The starting design is a 94-residue helical minibinder that lays its second and third helices against an acyl carrier protein (ACP) from Micromonospora.

Target sequence: MAEVVTRMAALLARVLEDPALAQEVTADTNLLLDLGIDSLHMITFLLAVEEEFDVEIDFESLDSIHLESVKAFCHFALDGDGR

Starting design: NPIEDQDLTVEEARGIMDERIEEVLARARDELDFDDAQIEEHREFFEKFREESLEELEEAGDPKGGAFVKKFEELMAALFKFAGENYEIAIAAQ

This is the structural model for those sequences.
């Protein structure tokens, strides 16, 4: 989990063009409310996650509860929903 | 016939993707109050993604055209959902 969160933070820092996020994002960070990520940046991030981890994210099932923390997002995106 | 099962050429897939872009942008303007700048920004994003998808389809061959359109449609639906969530957050903050 910690390695995965570190990698997610790096992706978010790159997508949002804010290098400080690599060190500020934690497992508990809320992607919508704490980061204020807009729809274009969110889609860009999701595509970067698919490439980084070689997974397919189920966009139809992705909901606000999965964005309430980086930990929740990691479980949704990586733990068996990417078919 | 579900779209993902259709054998589409690059040009057939492009035509469907172009139609979907205009449909989602019209909904965003009507339902989410997108202004001209937002429409143009999102159009540019979708057009770039369309070209990247069509390049992959061309490399993979024609039998997979429907699957590429399906992925494109799913991405646009996700963007619209997130734009809707951002819209609701913005009006709740007023």
């Amino acid at each position: 989990m910690a390695e995965v969160v570190t990698r997610m933070a790096a992706l978010l820092a790159r997508v949002l063009e804010d290098p400080a996020l690599a060190q500020e994002v934690t497992a508990d960070t809320n992607l919508l409310l704490d980061l204020g990520i807009d729809s274009l940046h969110m889609i860009t991030f999701l595509l970067a996650v698919e490439e980084e981890f070689d997974v397919e994210i189920d966009f139809e099932s992705l909901d606000s509860i999965h964005l309430e923390s980086v930990k929740a997002f990691c479980h949704f995106a990586l733990d068996g929903d990417g078919r | 016939n579900p779209i993902e099962d259709q054998d589409l050429t690059v040009e057939e897939a492009r035509g469907i993707m172009d139609e979907r872009i205009e449909e989602v942008l019209a909904r965003a303007r009507d339902e989410l109050d997108f202004d001209d700048a937002q429409i143009e920004e999102h159009r540019e994003f979708f057009e770039k993604f369309r070209e990247e998808s069509l390049e992959e389809l061309e490399e993979a061959g024609d039998p997979k055209g429907g699957a590429f359109v399906k992925k494109f449609e799913e991405l646009m639906a996700a963007l619209f959902k997130f734009a809707g969530e951002n819209y609701e957050i913005a009006i709740a903050a007023q």

The binder's F45, F49, L75, A78, L79 and F82 cover a hydrophobic patch that includes the target's L40, M42, I43, L47 and F59. Around it lie the target's acidic E50, E60 and D63.

Each design below edits the baseline, meaning the best binder so far. All structures and outcomes are computed predictions, untested in the lab.

## Design 1: L75D

The binder's L75, in helix 3, rests against the target's I43 and L47. What happens with aspartate there?

Result: Computed binding goes down. D75 only grazes the target's I43, L47 and F59, and binder F82 loses touch with that same I43. A short, charged side chain is probably costly to bury among hydrophobic neighbours.

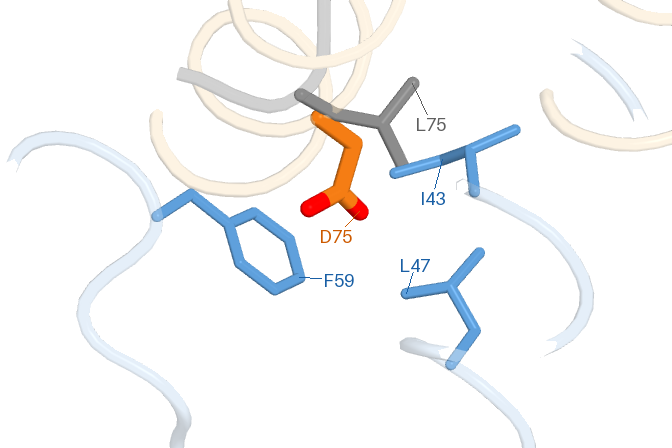
L75D beside the target's I43, L47 and F59, with the old side chain gray, the new one orange and target residues blue. Dashes in these pictures mark polar contacts in a single prediction; a bond that most other predictions lack is treated as absent in the text.

## Design 2: F82L

Further along helix 3, F82 spans the target's S39, M42, I43, L46, L62 and L67. How does leucine compare?

Result: Computed binding holds about level, so the baseline stays. L82 keeps only the target's S39, M42 and I43, while binder E85 gains contact with target S64. The ring's longer reach seems dispensable.

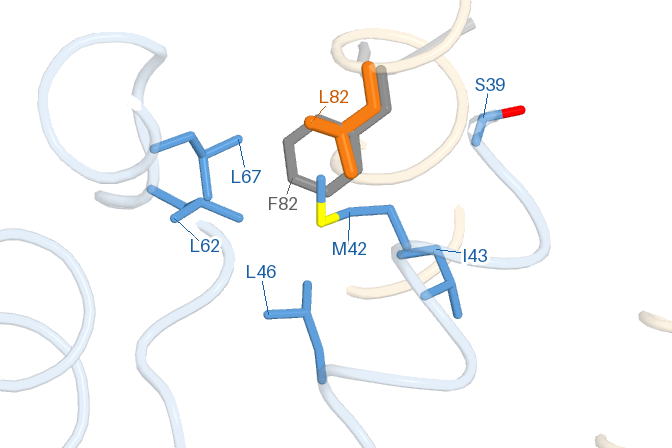
F82L among the target's S39, M42, I43, L46, L62 and L67.

## Design 3: L75F + A83Y

In helix 3, L75 meets the target's I43 and L47, and A83 just brushes its S39. What if both become aromatic?

Result: Computed binding goes down sharply. The binder can no longer be placed reliably, leaving no contacts to interpret. Crowding is plausible, but either ring could be responsible.

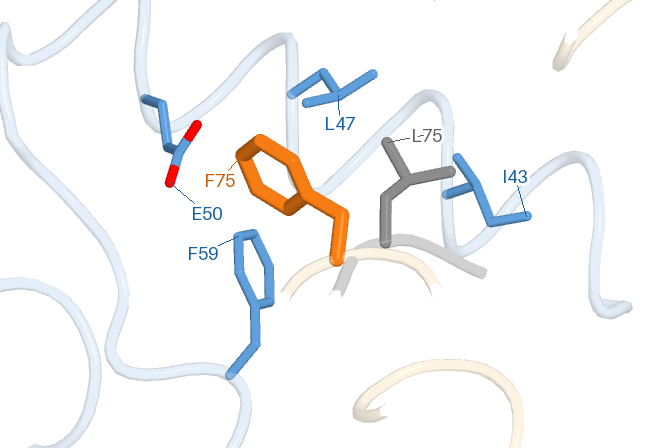
L75F with the target's I43, L47, E50 and F59.

## Design 4: F45I + K71N

F45 in helix 2 covers the target's L40 and I43, and K71 in helix 3 forms a salt bridge with its E50. How do isoleucine and asparagine fare?

Result: Computed binding goes down. I45 keeps the same partners, while N71 trades the salt bridge for contact with target F59. Among other shifts, the binder's H42, L75 and A78 lose hydrophobic contacts. The missing ring, the missing charge or both may be the cause.

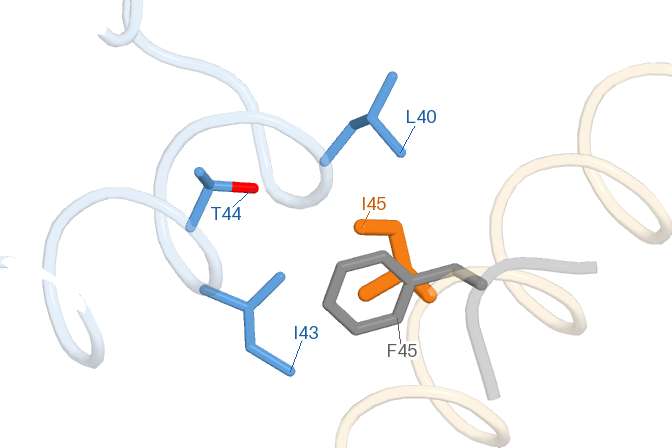
F45I near the target's L40, I43 and T44.

## Design 5: L75I

What if the binder's L75, lying against the target's I43 and L47, becomes its isomer isoleucine?

Result: Computed binding goes up, and L75I joins the baseline. I75 leans on the target's F59 instead, and binder F49 loses contact with target L47. Isoleucine is similarly hydrophobic but branches closer to the backbone, so the gain probably comes from shape.

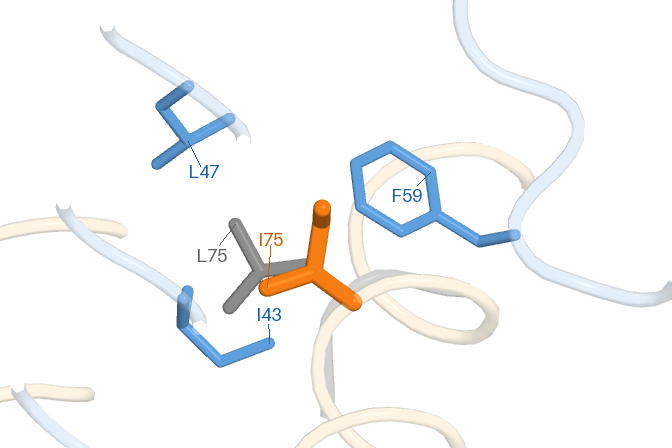
L75I with the target's I43, L47 and F59.

## Design 6: E74G + F82V

In helix 3, E74 presses against the target's like-charged E60, and F82 stretches from its S39 and M42 across to L62 and L67. What does shrinking both do?

Result: Computed binding goes up by a wide margin, and both edits are carried forward. G74 hardly meets the target, and V82 keeps the target's S39 and M42. The binder's F49 and I75 now reach target L47 and I43, respectively, though binder K81 loses a hydrogen bond and binder E73 nears target E60. Relieving repulsion at position 74 may help, as may a more compact fit at 82, but neither edit is tested alone.

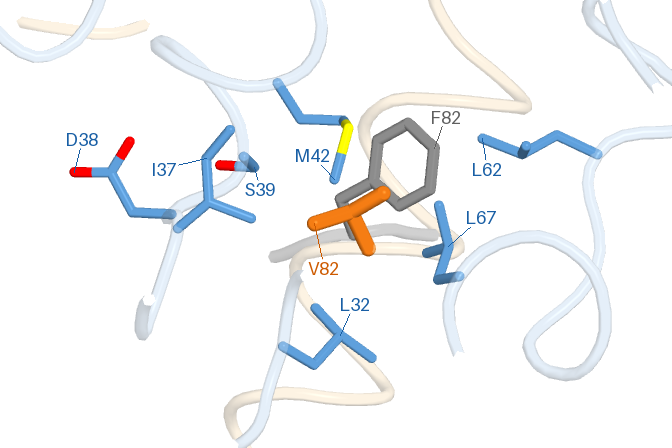
F82V among target residues including D38, S39, M42, L62 and L67.

## Design 7: F45L + E73G

The binder's F45 sits over the target's L40 and I43, and E73 in helix 3 lies near the target's acidic E60. What do leucine and glycine bring?

Result: Computed binding goes down steeply. L45 keeps the same neighbours, G73 has no lasting contact, and binder K70 loses a salt bridge to target E60. Leucine may cover the patch less fully, and another glycine next to G74 may loosen the binder's helix.

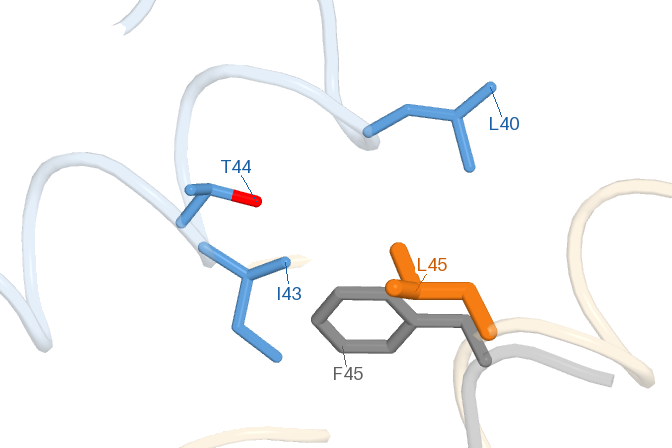
F45L beside the target's L40, I43 and T44.

## Design 8: F46V + F49L

In helix 2, F46 has no consistent target contact, while F49 touches the target's L47. What if both rings give way to smaller hydrophobic side chains?

Result: Computed binding goes up, making this pair part of the baseline. V46 stays off the target, and L49 only skims its I43 and L47. Binder N86 gains a hydrogen bond to the backbone of target S39, and binder E73 is no longer close to target E60. The local contacts don't explain the gain; the helices may be settling differently.

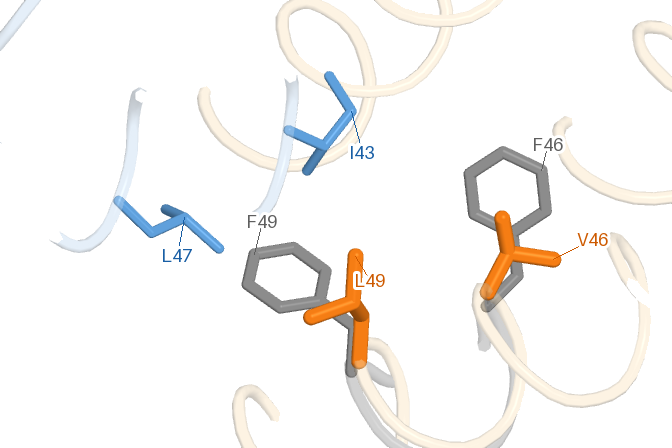
F46V + F49L with the target's I43 and L47.

## Design 9: F45L + N86H

N86, late in helix 3, hydrogen-bonds to the backbone of the target's I37 and S39, while binder F45 covers target L40 and I43. How does histidine at 86 fare alongside leucine at 45?

Result: The pair sends computed binding down. L45 retains its partners, while H86 bonds to the backbone of the target's G36 and I37 and touches its D38. The shifted bonds may fit less well, though F45L was also part of an earlier loss.

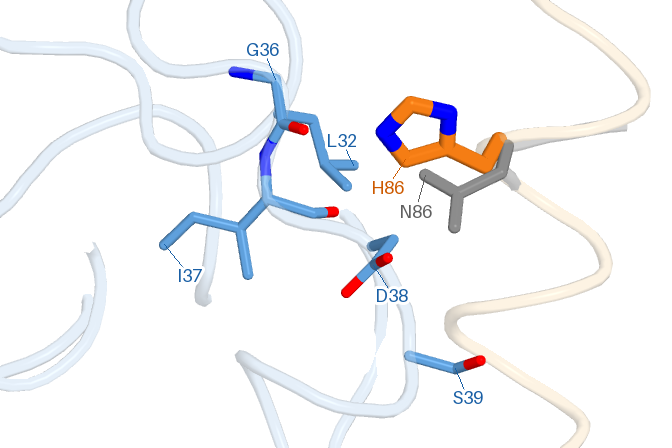
N86H near the target's L32, G36, I37, D38 and S39.

## Design 10: G74M + I75W

The binder's G74 scarcely reaches the target's F59 and E60, while binder I75 nestles against target I43 and F59. What does added bulk do here?

Result: Computed binding goes down. M74 lies along the target's D58, F59 and E60, and W75 meets its L47 and F59. However, binder K71 loses both its salt bridge to target E50 and its contact with F59. The larger side chains may displace more than they contribute.

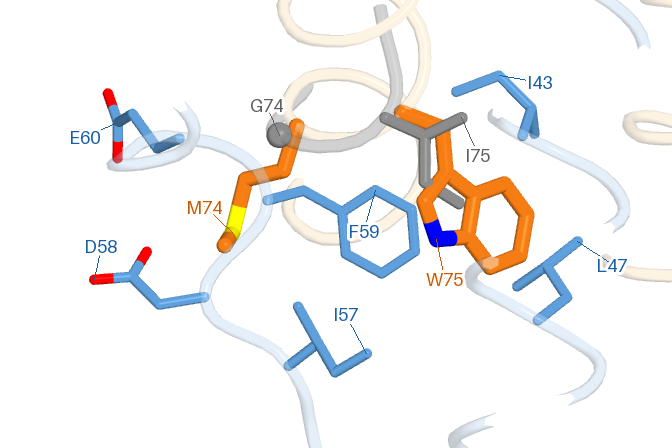
G74M + I75W with the target's I43, L47, I57, D58, F59 and E60.

## Design 11: E41K + K70R

E41 in helix 2 touches the target's L40, and K70 in helix 3 pairs with its E60. Does it matter if the first reverses charge and the second becomes arginine?

Result: Computed binding is essentially unchanged, and neither edit is kept. K41 still touches target L40, and R70 preserves the salt bridge. Each replacement apparently does the same job as before.

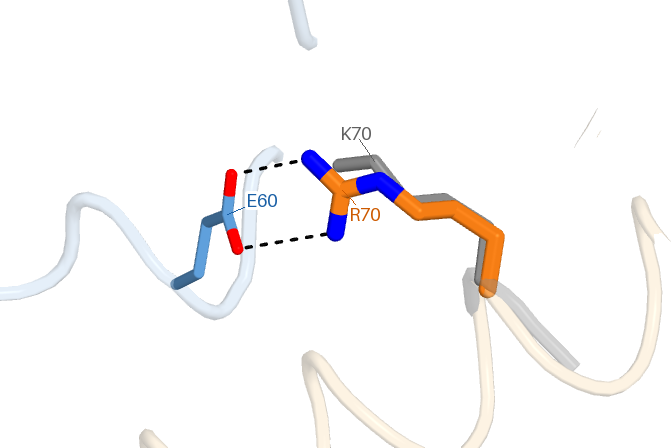
K70R beside the target's E60.

## Design 12: E11A + E85Y

E11 in helix 1 makes no regular target contact, while E85 in helix 3 rests on the target's L32 and S64. What do alanine and tyrosine change?

Result: Computed binding stays about the same, and the baseline stands. A11 remains off the interface. Y85 spreads over the target's L32, D63, S64 and L67 and adds hydrogen bonds. Binder K81 exchanges its salt bridge with target D63 for backbone hydrogen bonds, so gains and losses may cancel.

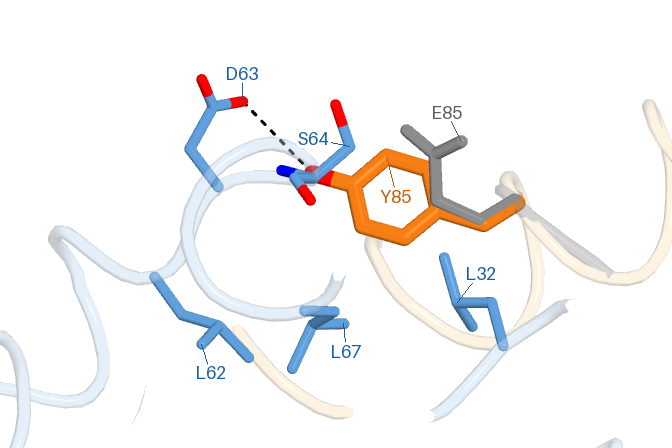
E85Y among the target's L32, L62, D63, S64 and L67.

## Design 13: F45D + K70M

The binder's F45 shields the target's L40 and I43, and binder K70 bridges to target E60. What if the first gains a charge and the second loses one?

Result: Computed binding goes far down, with no dependable placement of the binder. An acid facing hydrophobic side chains is likely unfavorable, and methionine cannot form a salt bridge, but the two effects cannot be separated.

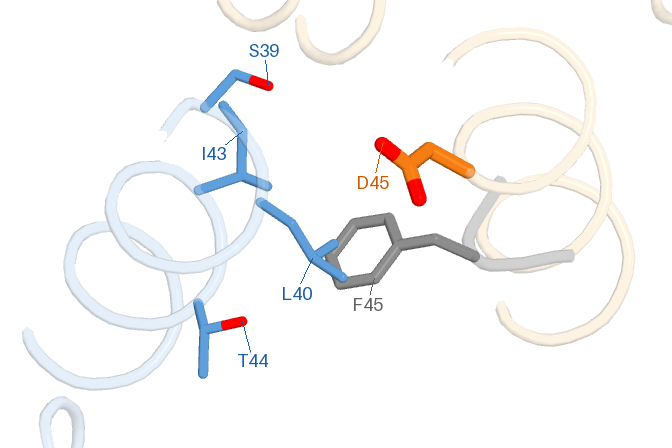
F45D with the target's S39, L40, I43 and T44.

## Design 14: E85D

The binder's E85 lies against the target's L32 and S64. How does a shorter acid compare?

Result: Computed binding hardly moves, so the edit is set aside. D85 still touches target L32, and both it and binder K81 hydrogen-bond to target S64. Such bonds may gain little because they replace bonds to water.

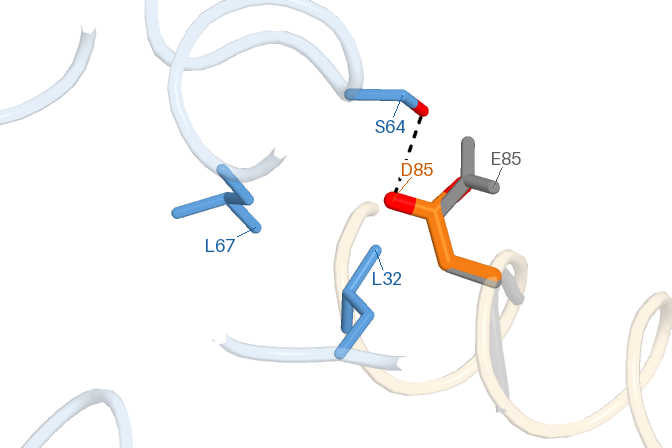
E85D near the target's L32, S64 and L67.

## Design 15: E85Q

What if the binder's E85, still against the target's L32 and S64, keeps its length but loses its charge?

Result: Computed binding is again steady, and the baseline remains. Q85 has the same partners, and binder K81 gains a hydrogen bond to the backbone of target L62. Negative charge at 85 appears unnecessary.

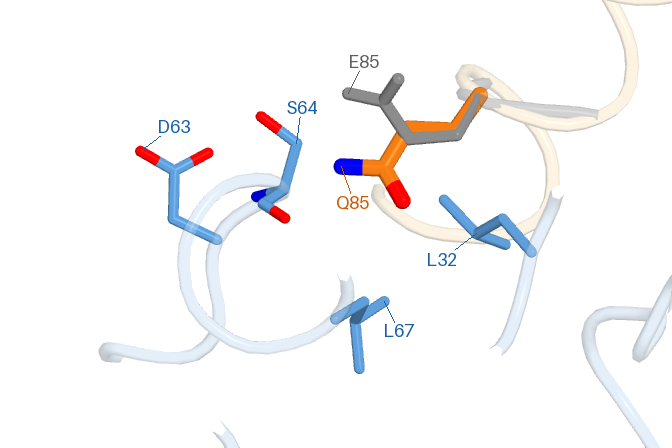
E85Q beside the target's L32, D63, S64 and L67.

## Design 16: A37E + E85Y

A37 in the binder's helix 2 has no persistent target contact, and binder E85 meets the target's L32 and S64. What comes of pairing glutamate at 37 with tyrosine at 85?

Result: No clear change in computed binding follows, and both edits are dropped. E37 stays clear of the target. Y85 again hydrogen-bonds to the target's D63 and S64 while binder K81 loses its salt bridge, suggesting the same even trade.

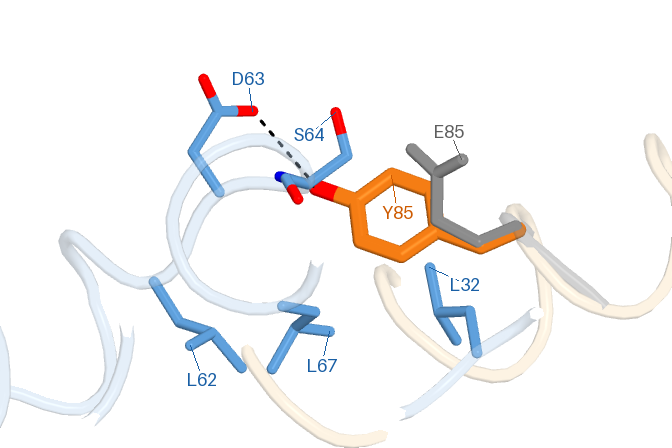
E85Y with the target's L32, L62, D63, S64 and L67.

## Design 17: E56R

The binder's E56, in helix 2, makes no sustained contact with the target. What does reversing its charge do?

Result: Computed binding stays level, and the edit is not kept. R56 is also off the interface, probably too far from the target's acids to matter.

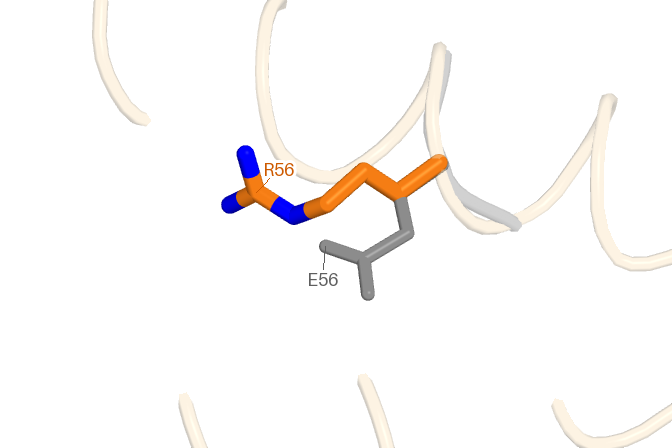
E56R, with no target residue near enough to draw.

## What this target wants

The best design is design 8, which carries F46V + F49L + E74G + L75I + F82V. Its computed binding is far above the start's, and its interface is predicted with confidence.

Final design: NPIEDQDLTVEEARGIMDERIEEVLARARDELDFDDAQIEEHREFVEKLREESLEELEEAGDPKGGAFVKKFEGIMAALFKVAGENYEIAIAAQ

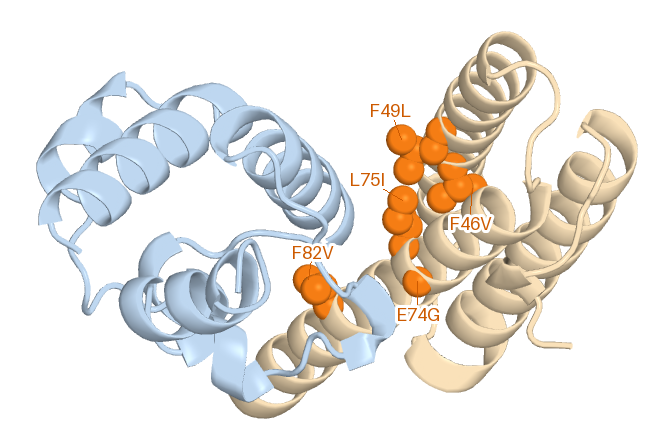
The final complex, with the target pale blue, the binder pale orange and side chains that differ from the start as orange spheres.

The predictions favor a hydrophobic centre of moderate bulk. The clearest evidence is at binder position 75, facing the target's I43 and F59, where isoleucine beats leucine and leucine beats aspartate. The binder's A78 and L79 share that surface. Over the target's L40 and I43, the favored residue is F45: every design replacing it loses computed binding, though always with a second edit present. Smaller residues at binder positions 46, 49, 74 and 82 are favored in the pairs tested.

At the rim, the favored design sets the binder's positive K70, K71 and K81 opposite the target's E60, E50 and D63, respectively. The binder's H42 and N86 supply hydrogen bonds around target S39. Binder position 85 accepts acidic, amide or aromatic side chains with little predicted difference.

The predictions argue against acids on the hydrophobic patch. More tentatively, they disfavor large rings at binder position 75, an acid at 74 beside target E60, and consecutive glycines in helix 3. Extra contacts alone do not reliably raise computed binding.